Side-chain replacements in an antibody Fv modelled against a UPF0033 protein

The target was a UPF0033 domain-containing protein from Gammaproteobacteria, and the sequence used may be one domain of it. The site was a mostly helical surface with an adjoining loop. All structures and outcomes below were computed, and none was measured.

Target sequence: MDDEMVETARVIDALGLVCPEPVMMLHAEIRKTPAGGLVRLLATDPSAQRDVASFCRFLNHELLETHEGDDRFEFVIRKAMA

Starting Fv: VH: EVQLQESGPSLVKPSQTLSLTCSVTGDSITSSFLSWIRKFPGNKLEYMGYIFFTGSTYYHPSLKSRISITRDTSKNQYYLQLNSVTTEDTATYYCAREFLEYWGQGTSVTVSS VL: DIVLTQSPATLSVTPGDSVSLSCRASQSVGSDLHWYQQKSHESPRLLIKYASELESGIPSRFSGSGSGTDFTLSINSVETEDFGMYFCQQDYNNNWTFGGGTKLEIK

Backbone model:
Amino acid sequence: MDDEMVETARVIDALGLVCPEPVMMLHAEIRKTPAGGLVRLLATDPSAQRDVASFCRFLNHELLETHEGDDRFEFVIRKAMA
Amino acid sequence: EVQLQESGPSLVKPSQTLSLTCSVTGDSITSSFLSWIRKFPGNKLEYMGYIFFTGSTYYHPSLKSRISITRDTSKNQYYLQLNSVTTEDTATYYCAREFLEYWGQGTSVTVSS
Amino acid sequence: DIVLTQSPATLSVTPGDSVSLSCRASQSVGSDLHWYQQKSHESPRLLIKYASELESGIPSRFSGSGSGTDFTLSINSVETEDFGMYFCQQDYNNNWTFGGGTKLEIK
Repeated sequence: MDDEMVETARVIDALGLVCPEPVMMLHAEIRKTPAGGLVRLLATDPSAQRDVASFCRFLNHELLETHEGDDRFEFVIRKAMA
Repeated sequence: EVQLQESGPSLVKPSQTLSLTCSVTGDSITSSFLSWIRKFPGNKLEYMGYIFFTGSTYYHPSLKSRISITRDTSKNQYYLQLNSVTTEDTATYYCAREFLEYWGQGTSVTVSS
Repeated sequence: DIVLTQSPATLSVTPGDSVSLSCRASQSVGSDLHWYQQKSHESPRLLIKYASELESGIPSRFSGSGSGTDFTLSINSVETEDFGMYFCQQDYNNNWTFGGGTKLEIK
């Protein structure tokens, strides 16, 4: 993973939102992202881990990173090439 | 080509439950989400809510106590249920796929005694 | 809710005129503002997405501009088939809303 690409990726702030709002925001942002592009999602709802994994599986996006911090989760997703 | 068609009763009495079906042809619903929208007399559009392809739902706060959106993937159908209707729920109801790119034809529902 | 205020409520024109329709948001929606046309007894049809991107199959006489809170739909040389209602819609957050609409009618 190119750390510079991750740091410049669009960040989706879904802190405080509950299922399915964080994953819907992810879906909306992915729609605006070029194929192969990266998106970062910040969430506090623990359900986001399950929802993001399901989202990536169903739409063939890559879930590259999942980080569980003290007060939040961060996900890095790559949009499918095709 | 993806097509959506709403169906259900055109007349419902106050305090009853309004139940509508959105039938989808031309694609499977397993990997998409679907919204319900209604248009009141006077051309005001109101977004009601959606069901995501994971099965999770979002409802507009003003409707949250009375609305249910469900689906049956084996029938390729979505459903709207609105409880305890009043005359203020008289509207044309639409289903629309994804980010509202594809809309059904709409079904007119009158709530009247 | 983010309130979308459309003006004018009614716009009366002769075919061949060029017009602009306004949509103003109560807070910034970035470019997450979309335009729909609805003719009598039809469902809404997406015209412009993301403020300025013309939807496939929509005539090039339609264009959109703006960002943040102020958006414009322009129709260059209105045709008879263009009369009807026009709505803006925002999907900036999960609480999507529509504007009140502008009726484009023949003068």

Binder residues are marked HC (heavy chain) or LC (light chain), and unmarked residues are the target's. Numbering runs sequentially along each chain. Each round was compared with the template, the best design up to then.

Round 1 examined HC T54S+S56L in CDR-H2. Predicted binding was diminished. HC S54 grazed the target's S54, where threonine had made no lasting contact, and HC L56 added C19 to serine's contact with P20. The extra contact did not explain the loss.

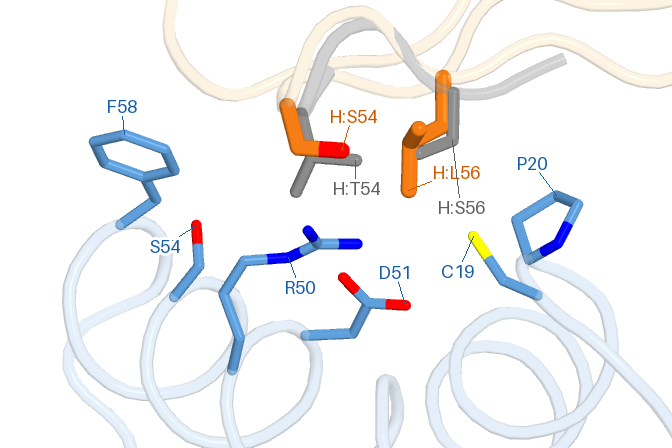
HC T54S+S56L near target C19, P20 and S54, with old side chains gray, new ones orange and target residues blue. The close-ups each come from a single predicted structure, whose polar contacts are dashed; some don't hold up in repeat predictions, and the text doesn't count them.

The outcome of round 2, LC D32Q+Y50W, was a large predicted loss of binding. LC D32 in CDR-L1 had formed a salt bridge with K32, while LC Y50 in CDR-L2 lay against K32 and hydrogen-bonded to R31. With both the charge and the hydroxyl gone, the variant could not be placed reliably.

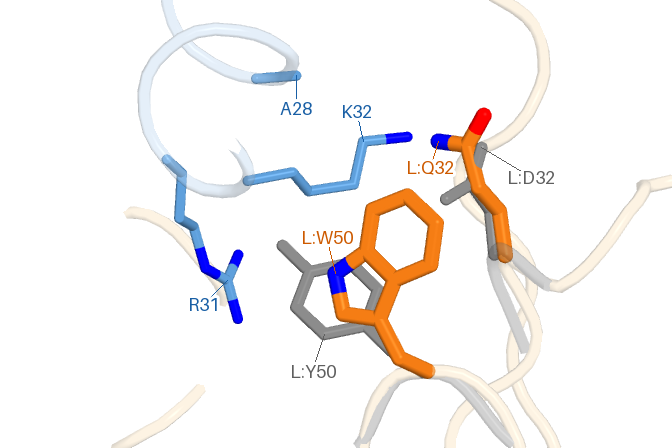
LC D32Q+Y50W laid onto the template's pose, beside A28, R31 and K32.

Round 3 brought HC S56G, and its modelled consequence for complex formation was a large gain. Serine had rested against P20, which glycine only brushed. Glycine may have relieved crowding or let CDR-H2 turn more comfortably. This design became the template.

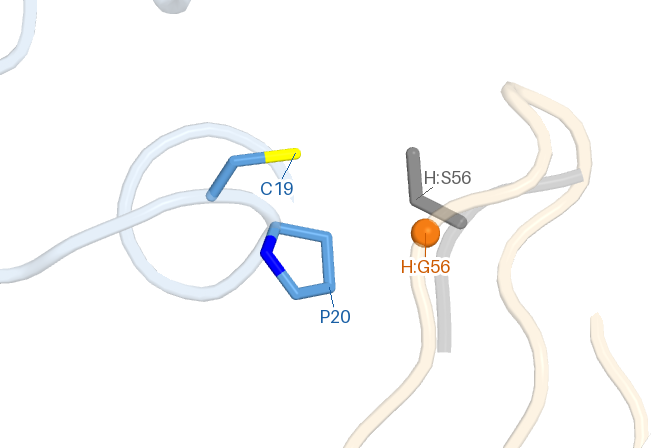
HC S56G beside C19 and P20.

Round 4 tested HC F33I+LC D32Y. Predicted binding was greatly diminished. Isoleucine in CDR-H1 kept phenylalanine's contacts with M24 and H27. Tyrosine gave up the K32 salt bridge, instead lying against that lysine and hydrogen-bonding to E29. LC S31 gained a hydrogen bond to K32, but those from HC E98 to H27 and LC Y50 to R31 disappeared. The lost charge pair was a plausible cause, though neither replacement was isolated.

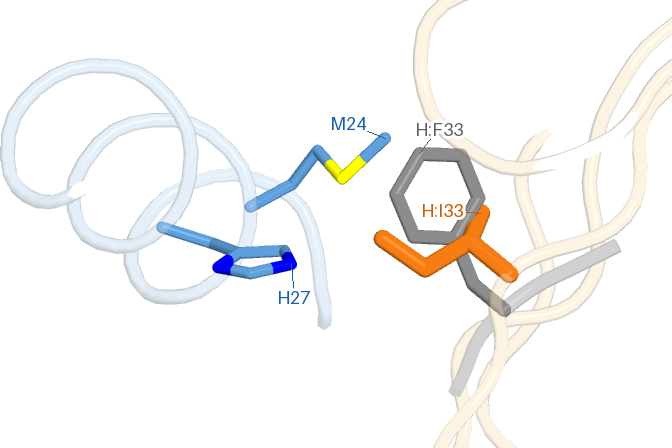
HC F33I beside M24 and H27.

The result of round 5, HC F33L, was a predicted gain. Leucine kept M24 and released H27. Nearby, HC S31 reached F58, HC F53 reached V23 and HC T54 reached C19, while HC Y50 left P20 and HC F53 left L59. The smaller side chain perhaps let the loops settle better. It was carried forward.

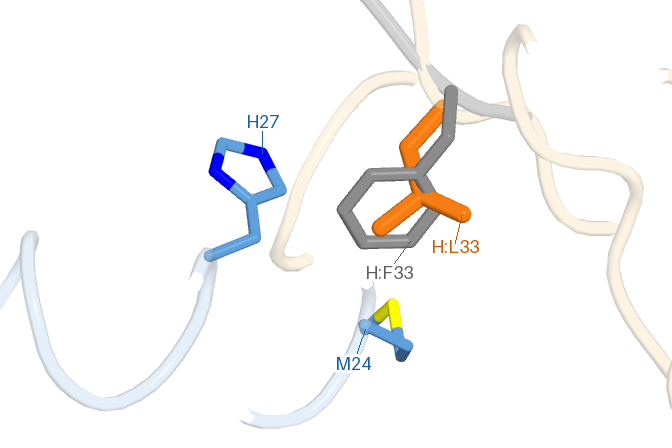
HC F33L beside M24 and H27.

Round 6 paired HC Y50S+F53Y, and the modelled consequence was a large loss. Serine lost tyrosine's contact with M24, as did neighbouring HC L33. HC Y53 kept F55 and F58 but traded V23 and S54 for L59. Removing a ring beside M24 or adding a hydroxyl to a hydrophobic patch could each have been costly.

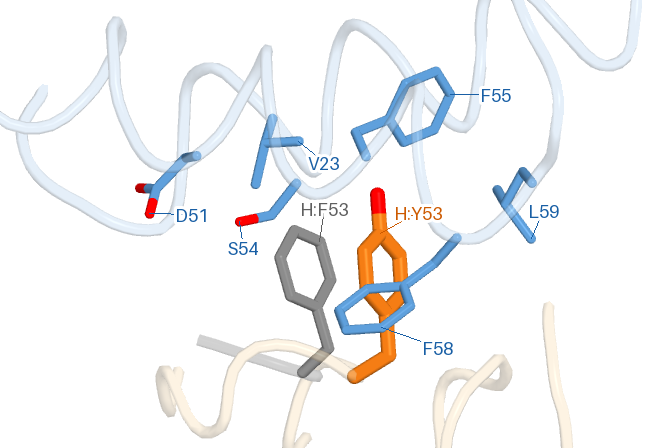
HC F53Y among V23, S54, F55, F58 and L59.

Round 7 examined HC L33E+F52Y. Predicted binding was enhanced. Glutamate touched M24 as leucine had, without forming a salt bridge. Tyrosine kept the ring's contacts with P20, V23, M24 and H27 and added a hydrogen bond to H27. HC Y50 regained P20, and HC S31 moved from F58 to L59. The new bond may have helped, but the credit belonged to the pair, and both entered the template.

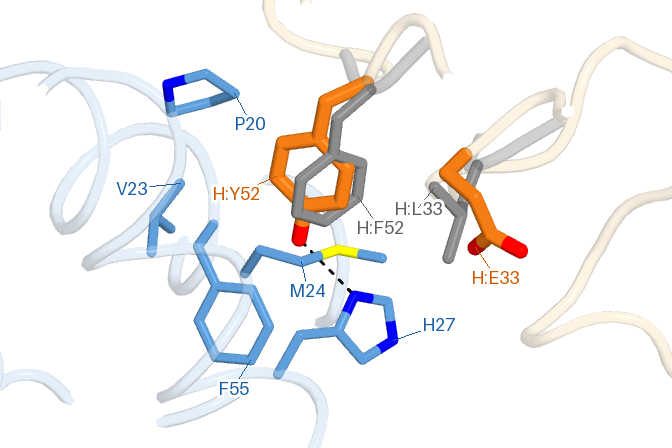
HC L33E+F52Y near P20, V23, M24 and H27.

The outcome of round 8, HC F99E in CDR-H3, was a large predicted loss. Phenylalanine had lain along the helix across M24, H27, A28 and R31, whereas the glutamate variant had no dependable placement. A carboxylate was probably a poor substitute for that broad nonpolar face.

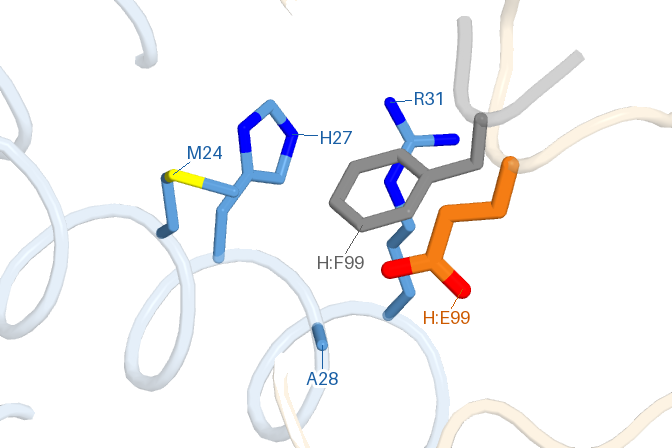
HC F99E with M24, H27, A28 and R31.

Round 9 introduced HC Y50W+F99D, with a large loss as its modelled consequence. Tryptophan kept M24 but lost P20. Aspartate formed a salt bridge with R31 and a hydrogen bond to H27, yet left M24 and A28. As in round 8, polar chemistry seemed unable to replace the ring, although tryptophan may have contributed.

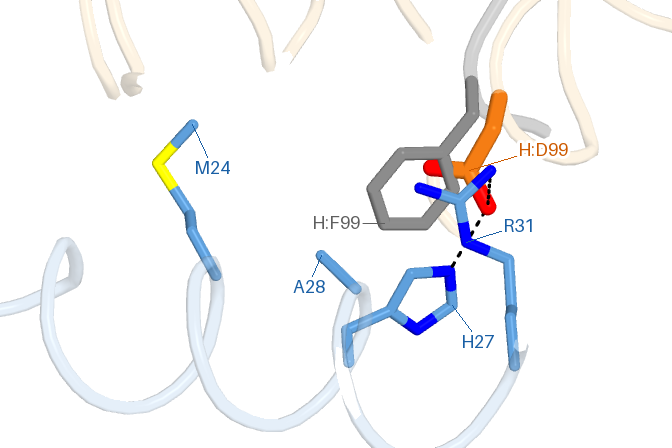
HC F99D with M24, H27, A28 and R31.

Round 10 tested LC D32S. Predicted binding was greatly diminished. Serine could not supply aspartate's salt bridge with K32, and the complex became uncertain. This single replacement suggested that the charge pair anchored the light chain.

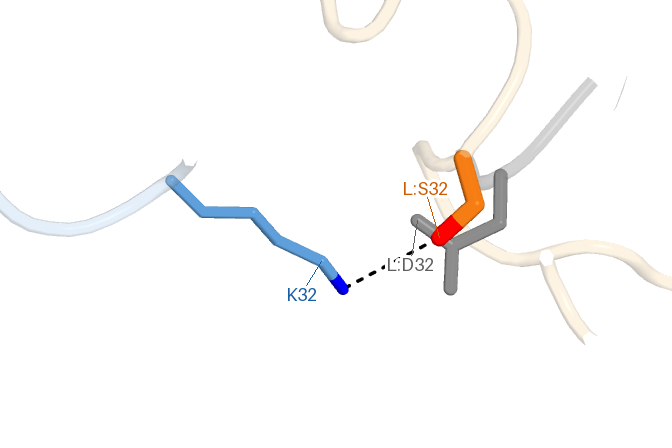
LC D32S beside K32.

The result of round 11, HC E33K, was a large predicted loss. Lysine still touched M24, but HC E98 lost its salt bridge with R31 and HC S31 left L59. Since neutral and acidic residues had served here, a positive charge may have disturbed the acidic residues facing R31.

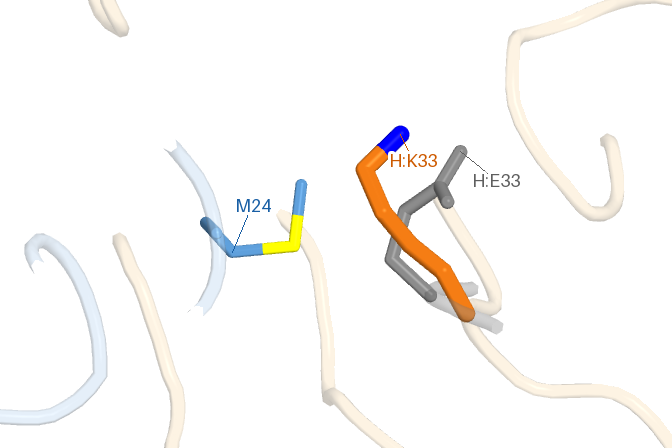
HC E33K beside M24.

Round 12 combined HC Y50R+Y52H, and the modelled consequence was a loss. Arginine kept M24, and histidine kept V23, M24 and the hydrogen bond to H27. Both lost P20, however, and the HC E98 salt bridge with R31 broke. The more polar pair apparently suited this nonpolar stretch less well.

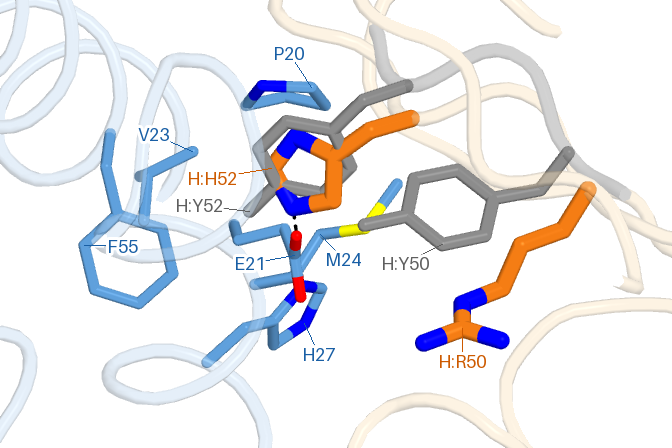
HC Y50R+Y52H near P20, V23, M24 and H27.

Round 13 examined HC Y52H+F99H. Predicted binding was greatly diminished. HC H52 retained V23 and the H27 hydrogen bond but left P20 and M24. HC H99 kept A28 and hydrogen-bonded to R31, but left M24 and H27. Hydrogen bonds seemed not to compensate for poorer coverage of M24.

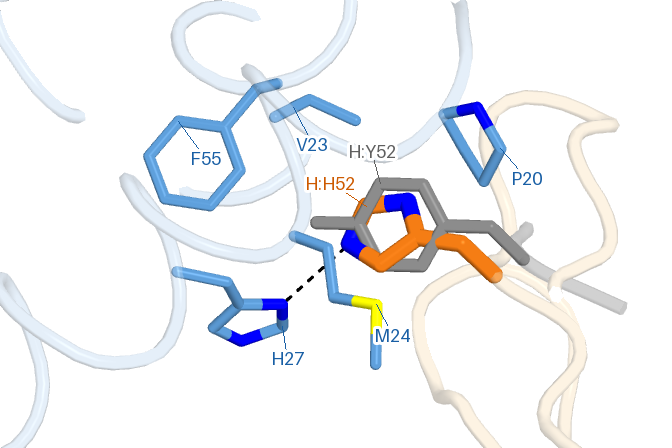
HC Y52H near P20, V23, M24 and H27.

The outcome of round 14, HC Y52M, was a large predicted loss. Methionine touched M24 and H27 but lost P20, V23 and the H27 hydrogen bond. LC Y50 also lost its bond to R31. A flexible chain apparently could not cover what the ring had spanned.

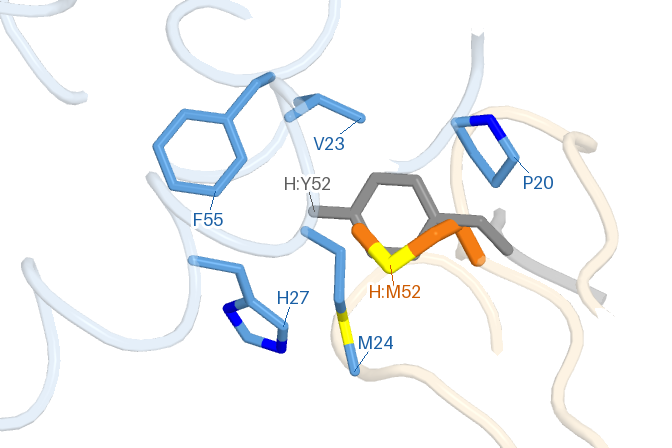
HC Y52M near P20, V23, M24 and H27.

Round 15 brought HC S31D in CDR-H1, and its modelled consequence was a large loss. Contact shifted from L59 to F58. The HC E98 backbone gained a hydrogen bond to R31, while LC Y50 lost its own. A charge against this hydrophobic patch was probably unfavorable.

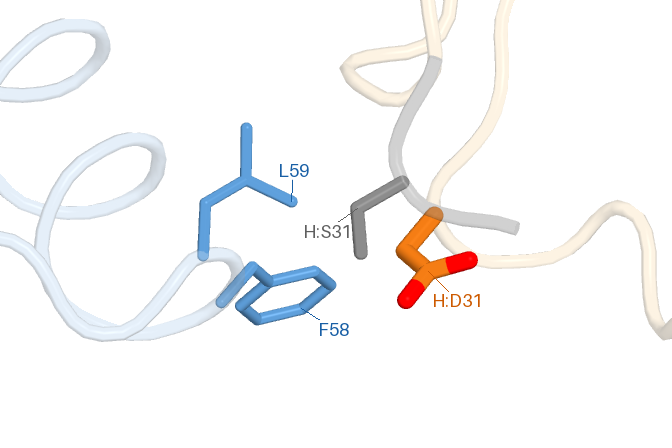
HC S31D beside F58 and L59.

Round 16 tested HC S32L+Y50T. Predicted binding was diminished. Serine had only skimmed H27, whereas leucine lay against H27, F55, F58 and L59. Threonine lost tyrosine's contacts with P20 and M24, and HC E33 and HC F99 also left M24. That loss may have outweighed any benefit from leucine, which was never tried alone.

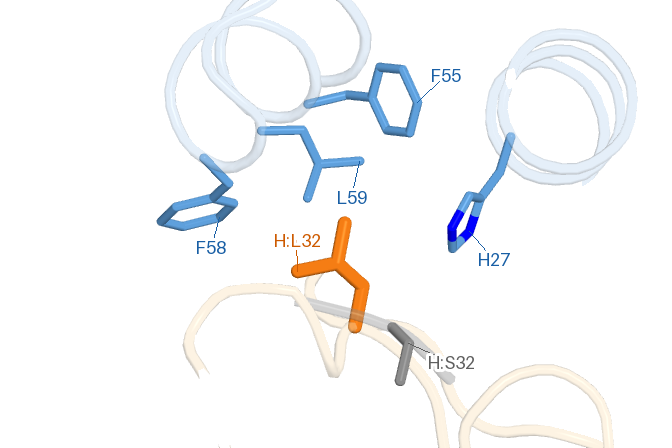
HC S32L among H27, F55, F58 and L59.

The result of round 17, LC D32I, was a large predicted loss. Isoleucine offered no partner for the charge of K32, and no reliable complex emerged. Like round 10, this pointed to the importance of the salt bridge.

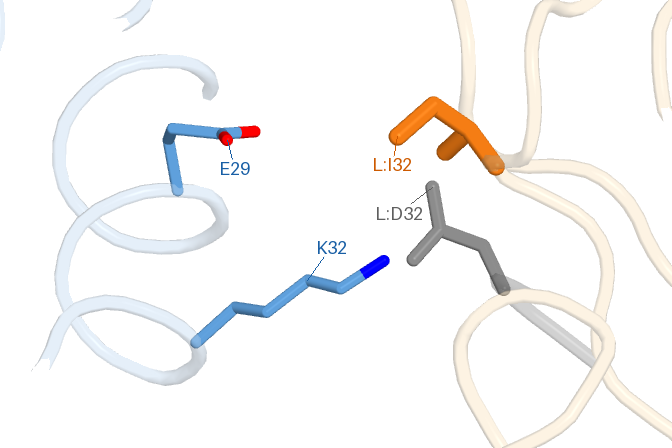
LC D32I near E29 and K32.

The best design overall came from round 7 and differed from the start by HC F33E+F52Y+S56G. Its predicted binding was far better than the starting design's, and its interface was modelled with confidence.

Final Fv: VH: EVQLQESGPSLVKPSQTLSLTCSVTGDSITSSELSWIRKFPGNKLEYMGYIYFTGGTYYHPSLKSRISITRDTSKNQYYLQLNSVTTEDTATYYCAREFLEYWGQGTSVTVSS VL: DIVLTQSPATLSVTPGDSVSLSCRASQSVGSDLHWYQQKSHESPRLLIKYASELESGIPSRFSGSGSGTDFTLSINSVETEDFGMYFCQQDYNNNWTFGGGTKLEIK

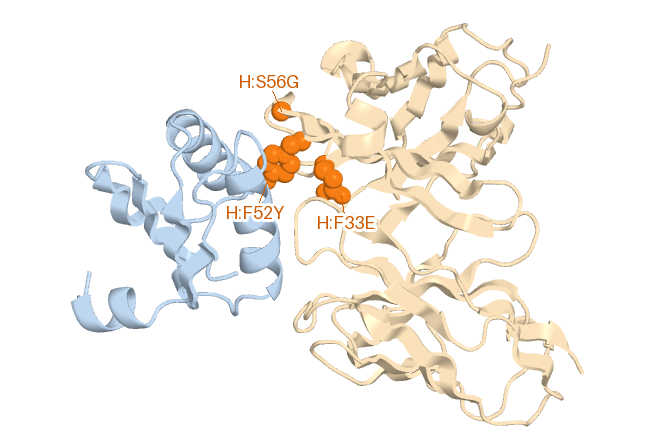
The whole final complex, with the target pale blue, the binder pale orange and side chains that differ from the start as orange spheres.

Taken together, the predictions favored aromatic coverage of the helix around M24. HC F99 spanned M24 to R31, and HC Y52 spanned P20 to H27 while hydrogen-bonding to H27. HC Y50 covered P20 and M24 and HC F53 met F55 and F58, although these two were only ever replaced alongside other residues. At the basic edge, the models favored acidic partners, above all LC D32 for K32, with HC E98, HC E101 and LC Y50 engaging R31. They preferred glycine at HC 56, and leucine or, together with HC Y52, glutamate at HC 33. The changes to avoid, on these predictions, were removing the charge at LC 32, giving up the rings at HC 52 or HC 99, and placing lysine at HC 33 or aspartate at HC 31.